Engineering an antibody Fv against NrfJ

The surface this antibody covers on NrfJ, a protein from unclassified Nitrosomonadales, is mostly strand, with some loop and a short piece of helix. It offers exposed backbone for hydrogen bonding alongside aromatic and aliphatic side chains.

Target sequence, possibly one domain of the protein: MASTAVAAPQTNAADTAKPAVVLPAGHVPITAAPAAIQLTRKGKVLDVVDSPAYTYLQVTGDKAPVWLAAYKTDIAKGTVINYSDGVAMSNFHSKSLNRTFDTLIFVDRIEAEKK

Starting Fv: VH: QVQLQESGPGLVKPSETLSLTCTVSGGSISSNNYVLGWIRQPPGKGLEWIGSISHNGFTSYNPSLKSRVTISVDTSKNQFSLKMNSMTAADTAVYYCARGQLEDFLDGPEEVSAVFEYWGQGTLVTVSS VL: QSALTQPPSVSGAPGQRVAISCTGSSANIGRGSPVHWYQQLPRTAPKLLIYGNSNRPSGVPDRFSGSQSGTSASLVITGLQPEDEADYFCQSGRFPFLKVVFGTGTKVTVL

Computed backbone of the complex, before any changes:
């Protein structure tokens, strides 16, 4: 049915600085935490390519490897990761790498699988 | 010649669910790097992004509305839809659908953004108390 | 909720220059997210006016120009015409999460 929503392009913890709140009288700020980004995908990292804005990760997929882009991370080749759904872009050209990805999935969160 | 048209009820009672459909003619909704969005505008006020769905089905919602919004696509009808639960008087607005393009608009680092090139005419939804 | 801040209104006589600011933060415009601008004529849907900070779509007169610096962007209208009387909205966002944010809107009045 619905795809997992893309949250902010950084990790939730690292990019949770609250905006300055200037409220009229009678307004109550919401303090409830936003819904957690679900890490519904799993794969083993086959390749890592760093760039100024993103870390590109090739991971195992159901039929063929897929390329992911995430904000900078220190995940190494061979690591099993869990990651969020994300926006797919076709024919994405990275100027920093001088490289075109036929399909690149931008994900908002990835985590190395524990243990 | 891409055209978008909103359809759905103009009047909704408090606590009910709003359902709107956007029909796209003269263009695709499921190819290229399109994004399909819903934006609303309360009378006399500014534009508020409700949410979007990408061509690969990924959804993103305004955090203030996320708990009660669902956006979906029916590619066989070239349509996409908005469902918003628990309507209140504060939700009275003109509701627009739009088709946008995801591109790297800056000649620099990988900064991809959505720009909405095609908009529907808008449909007024009134929530009567 | 985290709208980009614009002045509520600006005005000018025909032929004059007006400027509309769009102020964001280090979390959006300040980290390089591009700014787009829309013109909304009375009782019509918004129309794309400027994209990617400074680019004009075909058909938009060159008296409209856009720029970005720091955490802010600006739309400038030179040679103001009566038909420029409209509401103007900036828009930016935060990719890759497909987040979109609009400015609070500015009414341009032609005196």
């Amino acid at each position: 049915m619905a795809s997992t929503a893309v949250a902010a392009p950084q990790t939730n913890a690292a990019d949770t600085a609250k905006p300055a709140v200037v409220l009229p009288a009678g307004h109550v700020p919401i303090t409830a935490a936003p819904a957690a980004i679900q890490l519904t995908r799993k794969g083993k990292v086959l390749d890592v390519v760093d760039s100024p804005a993103y870390t590109y990760l090739q991971v195992t997929g159901d039929k063929a490897p897929v390329w992911l882009a995430a904000y900078k991370t220190d995940i190494a080749k061979g690591t099993v990761i869990n990651y969020s759904d994300g926006v797919a872009m076709s024919n994405f050209h990275s100027k920093s790498l001088n490289r075109t990805f036929d399909t690149l999935i931008f994900v908002d969160r990835i985590e190395a699988e524990k243990k | 010649q891409v055209q978008l048209q909103e359809s759905g009820p103009g009047l909704v009672k408090p606590s009910e669910t709003l359902s709107l459909t956007c029909t796209v003619s003269g263009g695709s909704i499921s190819s290229n790097n399109y994004v399909l969005g819903w934006i609303r505008q309360p009378p006399g006020k500014g534009l508020e992004w409700i949410g979007s769905i990408s061509h690969n089905g990924f959804t993103s919602y305004n955090p203030s509305l996320k708990s009660r919004v669902t956006i979906s696509v029916d590619t066989s009808k070239n349509q996409f839809s908005l469902k918003m639960n628990s309507m209140t008087a504060a939700d009275t607005a003109v509701y627009y659908c739009a088709r946008g393009q995801l591109e790297d608009f800056l000649d620099g680092p990988e900064e991809v953004s959505a720009v909405f090139e095609y908009w529907g005419q808008g449909t007024l939804v009134t929530v009567s108390s | 909720q985290s709208a980009l801040t614009q002045p509520p209104s600006v005005s000018g006589a025909p032929g004059q220059r007006v400027a509309i600011s769009c102020t964001g933060s280090s979390a959006n415009i300040g980290r390089g997210s591009p700014v787009h601008w829309y013109q909304q004529l009375p009782r019509t849907a918004p129309k794309l006016l400027i994209y990617g900070n400074s680019n004009r779509p075909s058909g938009v007169p060159d008296r409209f120009s856009g720029s970005q610096s720091g955490t802010s962007a600006s739309l400038v209208i030179t040679g103001l015409q009566p038909e420029d009387e409209a509401d103007y909205f900036c828009q930016s966002g935060r990719f890759p999460f497909l987040k979109v944010v609009f400015g609070t809107g500015t009414k341009v009045t032609v005196l």

Numbering is sequential along each chain and follows no antibody scheme. Every structure and every change in binding described here is a computational prediction, with nothing measured.

At the start, heavy-chain CDR-H1 and CDR-H2 lie along target D85 to S90, while CDR-H3 reaches target Y54, F92 and K95. Light-chain CDR-L3 sits around target V87 and F106. Each variant is compared with the parent sequence, meaning the best design up to that point.

1. Heavy-chain F58Y leaves predicted binding about the same. Either ring at this CDR-H2 position rests on the target loop of D85, G86 and V87, and the tyrosine hydroxyl adds a hydrogen bond to target D108. That bond may only repay the cost of taking both groups out of water. The parent sequence stays.

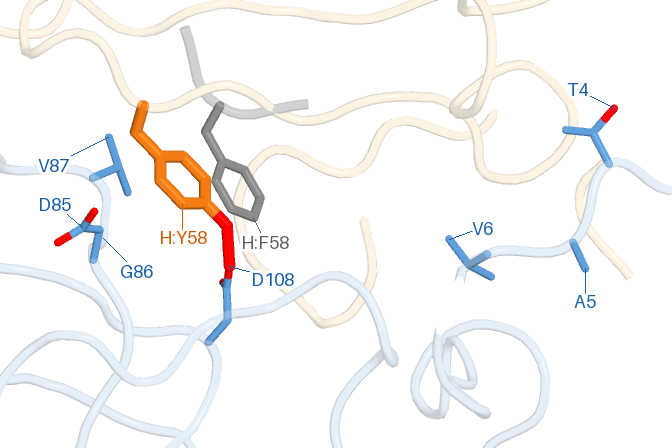
Heavy-chain F58Y beside target D85, G86, V87 and D108, with the old side chain gray, the new one orange and target residues blue. Dashes in these pictures mark polar contacts in a single prediction; a bond that most other predictions lack is treated as absent in the text.

2. Heavy-chain F58Y, D104N and E110D together are predicted to bind better. In CDR-H3, D104 has no stable contact, whereas the neutral N104 lies against target F92 and hydrogen bonds to the H93 backbone. The shorter acid at heavy-chain 110 leaves target Y54, Y56 and F92, bonding to S94, S96 and the K95 backbone. Heavy-chain Y58 again reaches target D108, and heavy-chain D107 loses its salt bridge to target K95. Since F58Y alone is neutral, the CDR-H3 changes probably contribute, though they cannot be separated. All three enter the parent sequence.

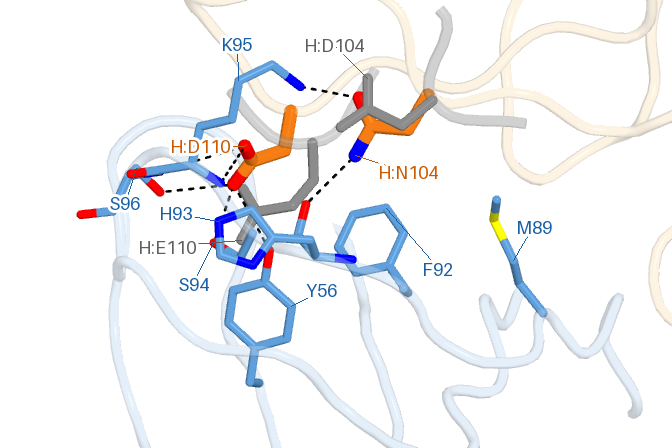
Heavy-chain E110D and D104N near target Y56 and F92 to S96, with the old binder laid onto the new pose.

3. Heavy-chain N56S gives a poorer predicted binder. This CDR-H2 asparagine hydrogen bonds to the backbone of target G86 and A88 and fits against V87 and A88. Serine only grazes them, probably because it is too short and lacks the amide's paired donor and acceptor. The change is dropped.

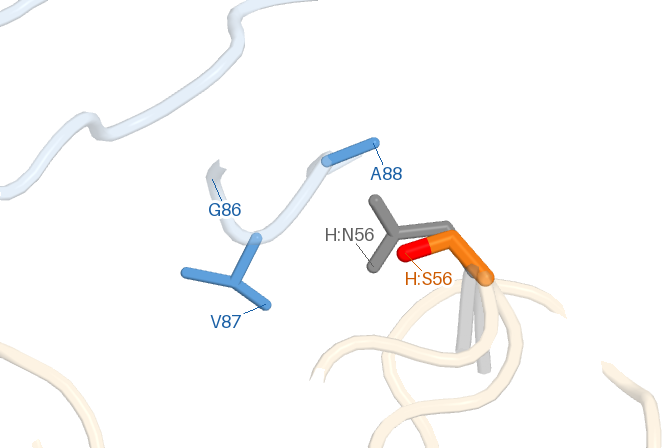
Heavy-chain N56S with target G86, V87 and A88, the old binder overlaid on the new pose.

4. With heavy-chain S54G and Y61I plus light-chain F95W, the predicted effect is neutral. The heavy-chain changes remove only marginal contacts. In CDR-L3, the larger tryptophan keeps target F106, gives up V87 and a hydrogen bond to Y71, and spreads over Y54, A70 and Y71 while bonding to Y54. The salt bridge from heavy-chain D107 to target K95 also returns. Gains and losses may cancel, and nothing is carried forward.

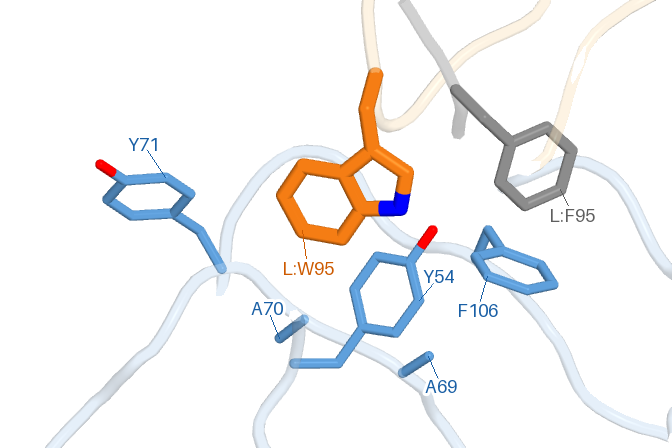
Light-chain F95W among target Y54, A70, Y71 and F106, the old binder overlaid on the new pose.

5. Heavy-chain N33T, N104K and L106F make the Fv far less likely to bind, by the model. In the parent sequence these positions hydrogen bond to target S90, H93 and K95 respectively, and the asparagines also rest on target M89 and F92. The variant cannot be placed reliably, so its contacts are unknown. Losing amides that pair with target backbone is a plausible cause, but no single change can be blamed, and none is kept.

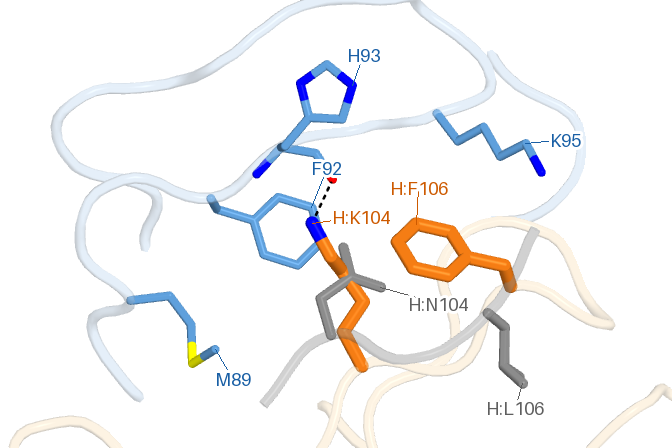
Heavy-chain N104K and L106F with target M89, F92, H93 and K95.

6. Heavy-chain Y58N is predicted to bind worse. Asparagine still meets target G86 and V87 but loses the contact with D85 and the bond to D108. Phenylalanine also lacks that bond and does about as well as tyrosine, so the likelier loss is the broad ring covering the loop. Tyrosine stays.

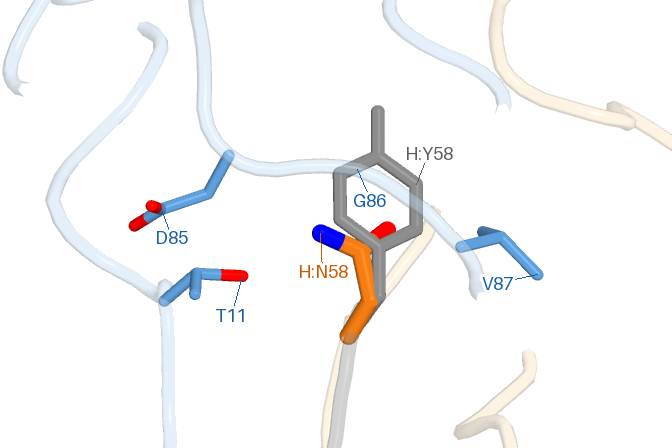
Heavy-chain Y58N by target D85, G86 and V87, the old binder overlaid on the new pose.

7. For heavy-chain N56D, the predicted effect is strongly negative. Aspartate keeps the bond to the target A88 backbone but loses the one to G86, along with the close fit on V87 and A88. It matches asparagine in size, yet cannot donate a hydrogen bond and probably puts a charge near backbone carbonyls. Together with the serine result, this points to a need for the amide, which is retained.

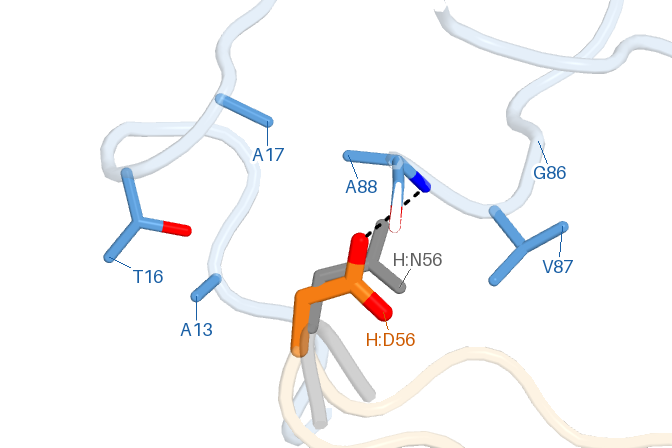
Heavy-chain N56D by target G86, V87 and A88, the old binder overlaid on the new pose.

8. Combining heavy-chain S60P and L102E with light-chain P96L gives a much poorer predicted binder. Beforehand, heavy-chain S60 has no stable contact, heavy-chain L102 skims target V87 to M89, and light-chain P96 rests on target Y71 and F106. No dependable pose emerges afterward. A charge beside a hydrophobic patch or a proline straining CDR-H2 could be responsible, but neither is isolated. The set is discarded.

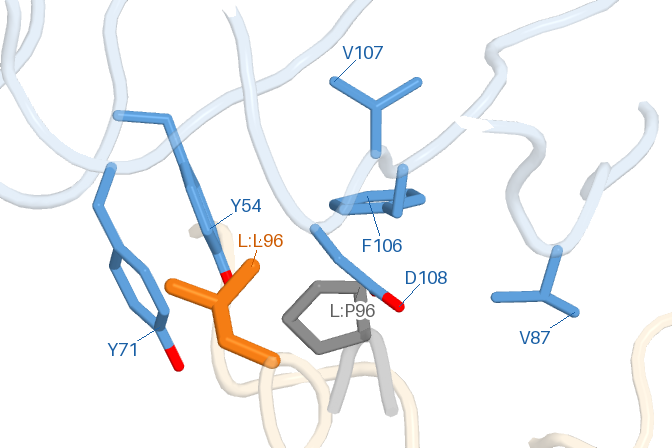
Light-chain P96L near target Y54, Y71 and F106, with the variant laid onto the earlier design's pose.

9. Light-chain P96M is predicted to bind better. Methionine preserves the proline's contacts with target Y71 and F106 and extends to A70 as the pose shifts. A long, flexible, nonpolar side chain probably molds to this aromatic patch more closely than proline's compact ring. This becomes the parent sequence.

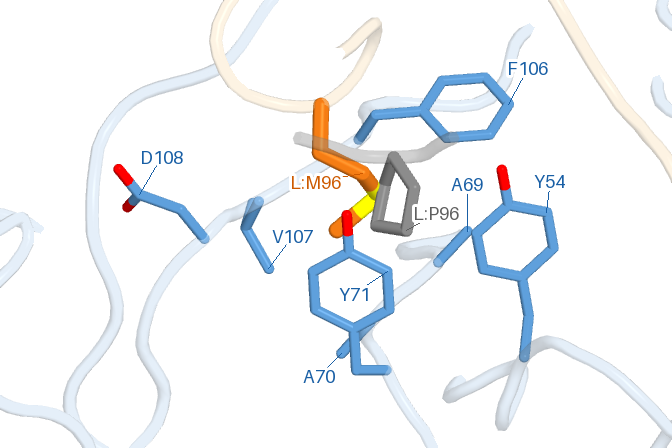
Light-chain P96M with target Y54, A70, Y71 and F106.

10. Heavy-chain D110I has a negative predicted effect. In the current pose, the aspartate simply lies against target Y54. Isoleucine keeps that contact, adds target Y71 and bonds to Y54 through its own backbone, so the contacts do not explain the decline. The parent sequence keeps aspartate.

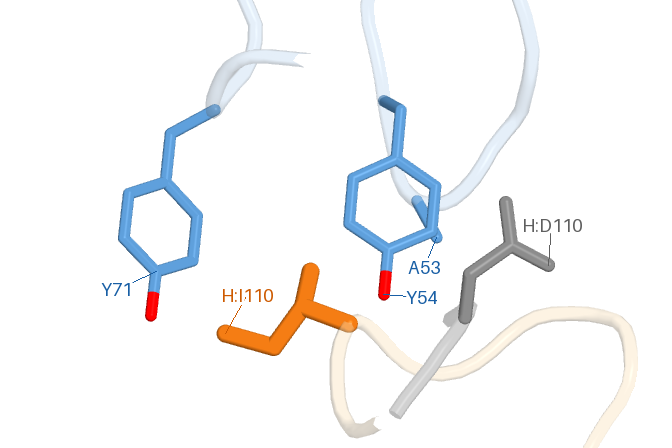
Heavy-chain D110I near target A53, Y54 and Y71, the old binder overlaid on the new pose.

11. Light-chain F95G is more likely to bind, by the model. Phenylalanine sits on target V87 and F106, while glycine hardly reaches V87, so local contact alone cannot account for the gain. The Fv adopts a different pose, however, and less bulk or a freer backbone may let neighboring CDR-L3 residues settle more favorably. The glycine is carried forward.

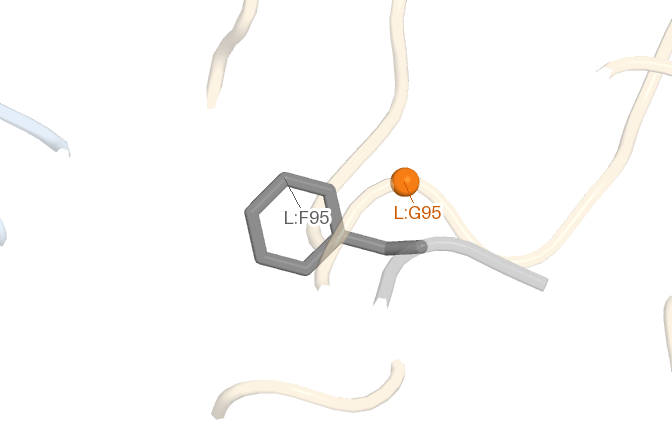
Light-chain F95G, the old binder overlaid on the new pose, with no target residue close enough to draw.

12. Light-chain R31A is predicted to bind far worse. This CDR-L1 arginine only brushes target Y54 and Y71, and alanine makes no lasting contact. So small a loss does not explain so large an effect. Because the pose changes, the arginine may help orient the Fv through its charge or by supporting nearby loops. It stays in place.

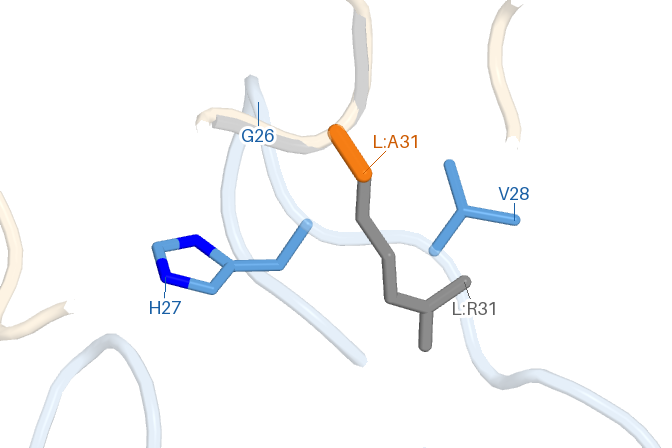
Light-chain R31A with target G26, H27 and V28, the old binder overlaid on the new pose.

13. Light-chain R94D yields a poorer predicted binder. From CDR-L3, the arginine hydrogen bonds to target Y54 and Y71. Aspartate holds neither, and the Fv sits differently. A short acid presumably cannot stand in for a long hydrogen bond donor here, and the change is not kept.

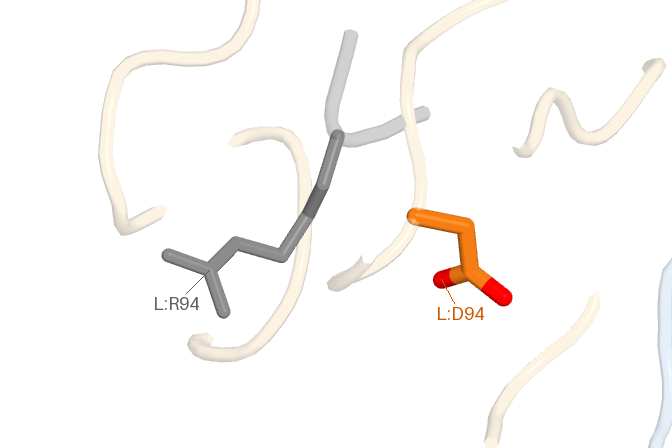
Light-chain R94D, the old binder overlaid on the new pose, with no target residue within drawing range.

14. Heavy-chain N33T with light-chain R31S and R94T is far less likely to bind, by the model. The pose changes and none of the new residues holds the target. Gone are the asparagine's fit on target M89 and S90, its bond to the S90 backbone, and the arginines' contacts with target Y54 and Y71. Replacing either arginine alone is already unfavorable, so the share due to N33T is unknown. The parent sequence stands.

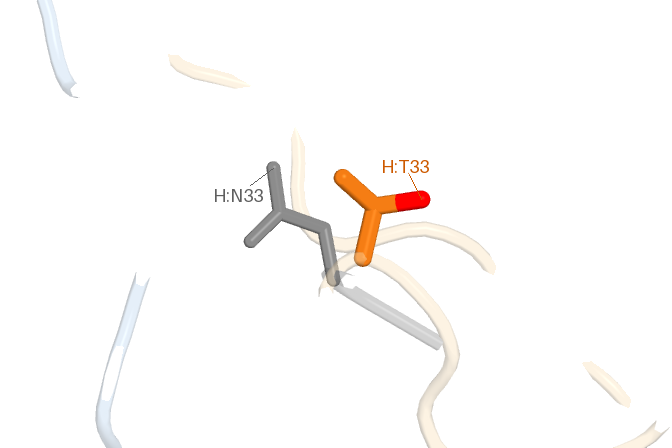
Heavy-chain N33T, the old binder overlaid on the new pose, with no target residue near enough to show.

15. For heavy-chain D107G with light-chain R31P and M96P, the predicted effect is negative. The aspartate now hydrogen bonds to target S94 and S96 and to the backbone of K95 and S96, a natural site for a carboxylate at the start of a helix. Glycine manages only a backbone bond to target K95. Both light-chain positions lose touch with target Y54, although light-chain P96 still meets target F106. New contacts from heavy-chain Y58 and light-chain F97 apparently do not compensate. The changes cannot be judged separately, and all are dropped.

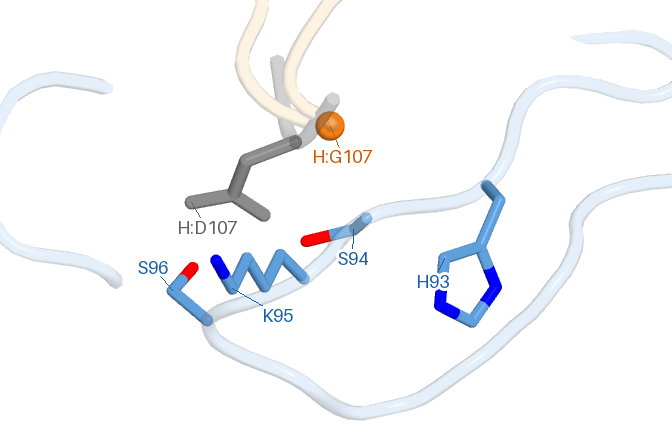
Heavy-chain D107G beside target H93, S94, K95 and S96.

16. Heavy-chain E111S is predicted to bind about as well as the parent sequence, which is retained. Neither residue at this CDR-H3 position steadily engages the target. Heavy-chain D107 loses its bond to target S94 and its close fit on S96, suggesting that part of its network is dispensable.

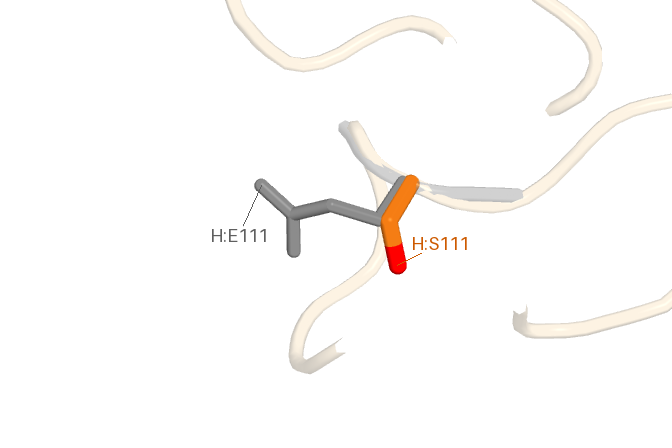
Heavy-chain E111S, the old binder overlaid on the new pose, with no target residue close enough to appear.

17. Heavy-chain N56S and L106F with light-chain M96P are predicted to bind worse. Serine again forfeits the bonds to the target G86 and A88 backbone, and proline keeps target F106 but loses Y54. Either residue at heavy-chain 106 merely grazes target K95. The result agrees with the earlier single changes at heavy-chain 56 and light-chain 96, but says little about L106F. None is adopted.

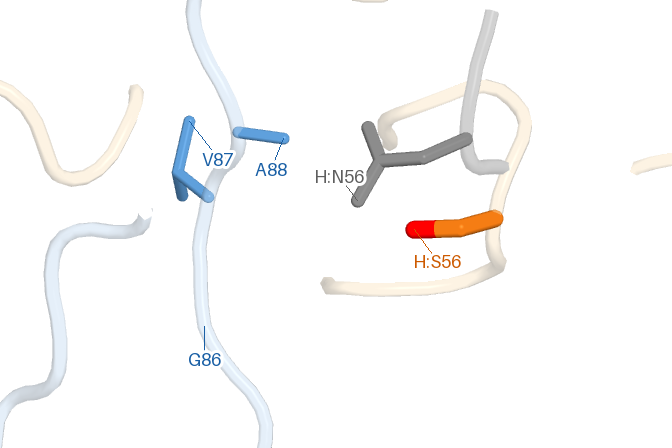
Heavy-chain N56S next to target G86, V87 and A88.

The best design overall is variant 11, carrying heavy-chain F58Y, D104N and E110D and light-chain F95G and P96M. It is predicted to bind far better than the starting Fv, and its interface is modelled with confidence.

Final sequence: VH: QVQLQESGPGLVKPSETLSLTCTVSGGSISSNNYVLGWIRQPPGKGLEWIGSISHNGYTSYNPSLKSRVTISVDTSKNQFSLKMNSMTAADTAVYYCARGQLENFLDGPDEVSAVFEYWGQGTLVTVSS VL: QSALTQPPSVSGAPGQRVAISCTGSSANIGRGSPVHWYQQLPRTAPKLLIYGNSNRPSGVPDRFSGSQSGTSASLVITGLQPEDEADYFCQSGRGMFLKVVFGTGTKVTVL

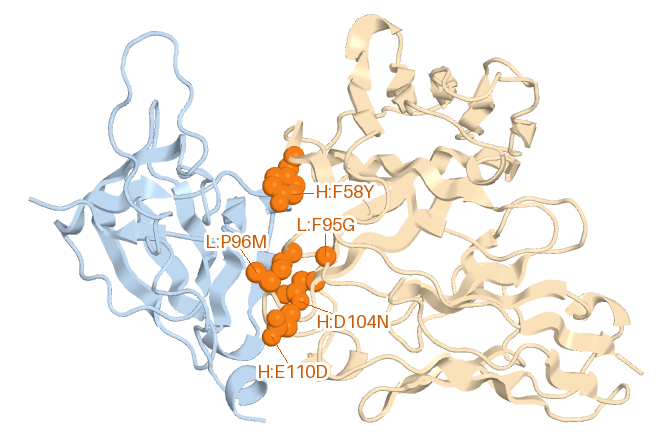
The whole final complex, with the target pale blue, the binder pale orange and side chains that differ from the start as orange spheres.

On this target, the predictions favor neutral amides that pair with exposed backbone. Heavy-chain N56 at target G86 and A88 is the clearest case, while heavy-chain N33 at target S90 and heavy-chain N104 at target H93 are supported only by combined changes. They also favor an aromatic ring at heavy-chain 58 over target D85 to V87 and, more tentatively, aspartates at heavy-chain 107 and 110, facing target S94 to S96 and Y54 respectively.

Around the target's aromatic residues, the preferred arrangement has light-chain R94 bonding to target Y54 and Y71, flexible nonpolar light-chain M96 on target Y54 and F106, and glycine between them. Heavy-chain P109 and V112 cover target F92 and F106, though neither is varied. The changes to avoid, by the model, are serine or an acid at heavy-chain 56, loss of the ring at heavy-chain 58, isoleucine at heavy-chain 110, and removal of light-chain R94 or R31, even though the latter makes little direct contact.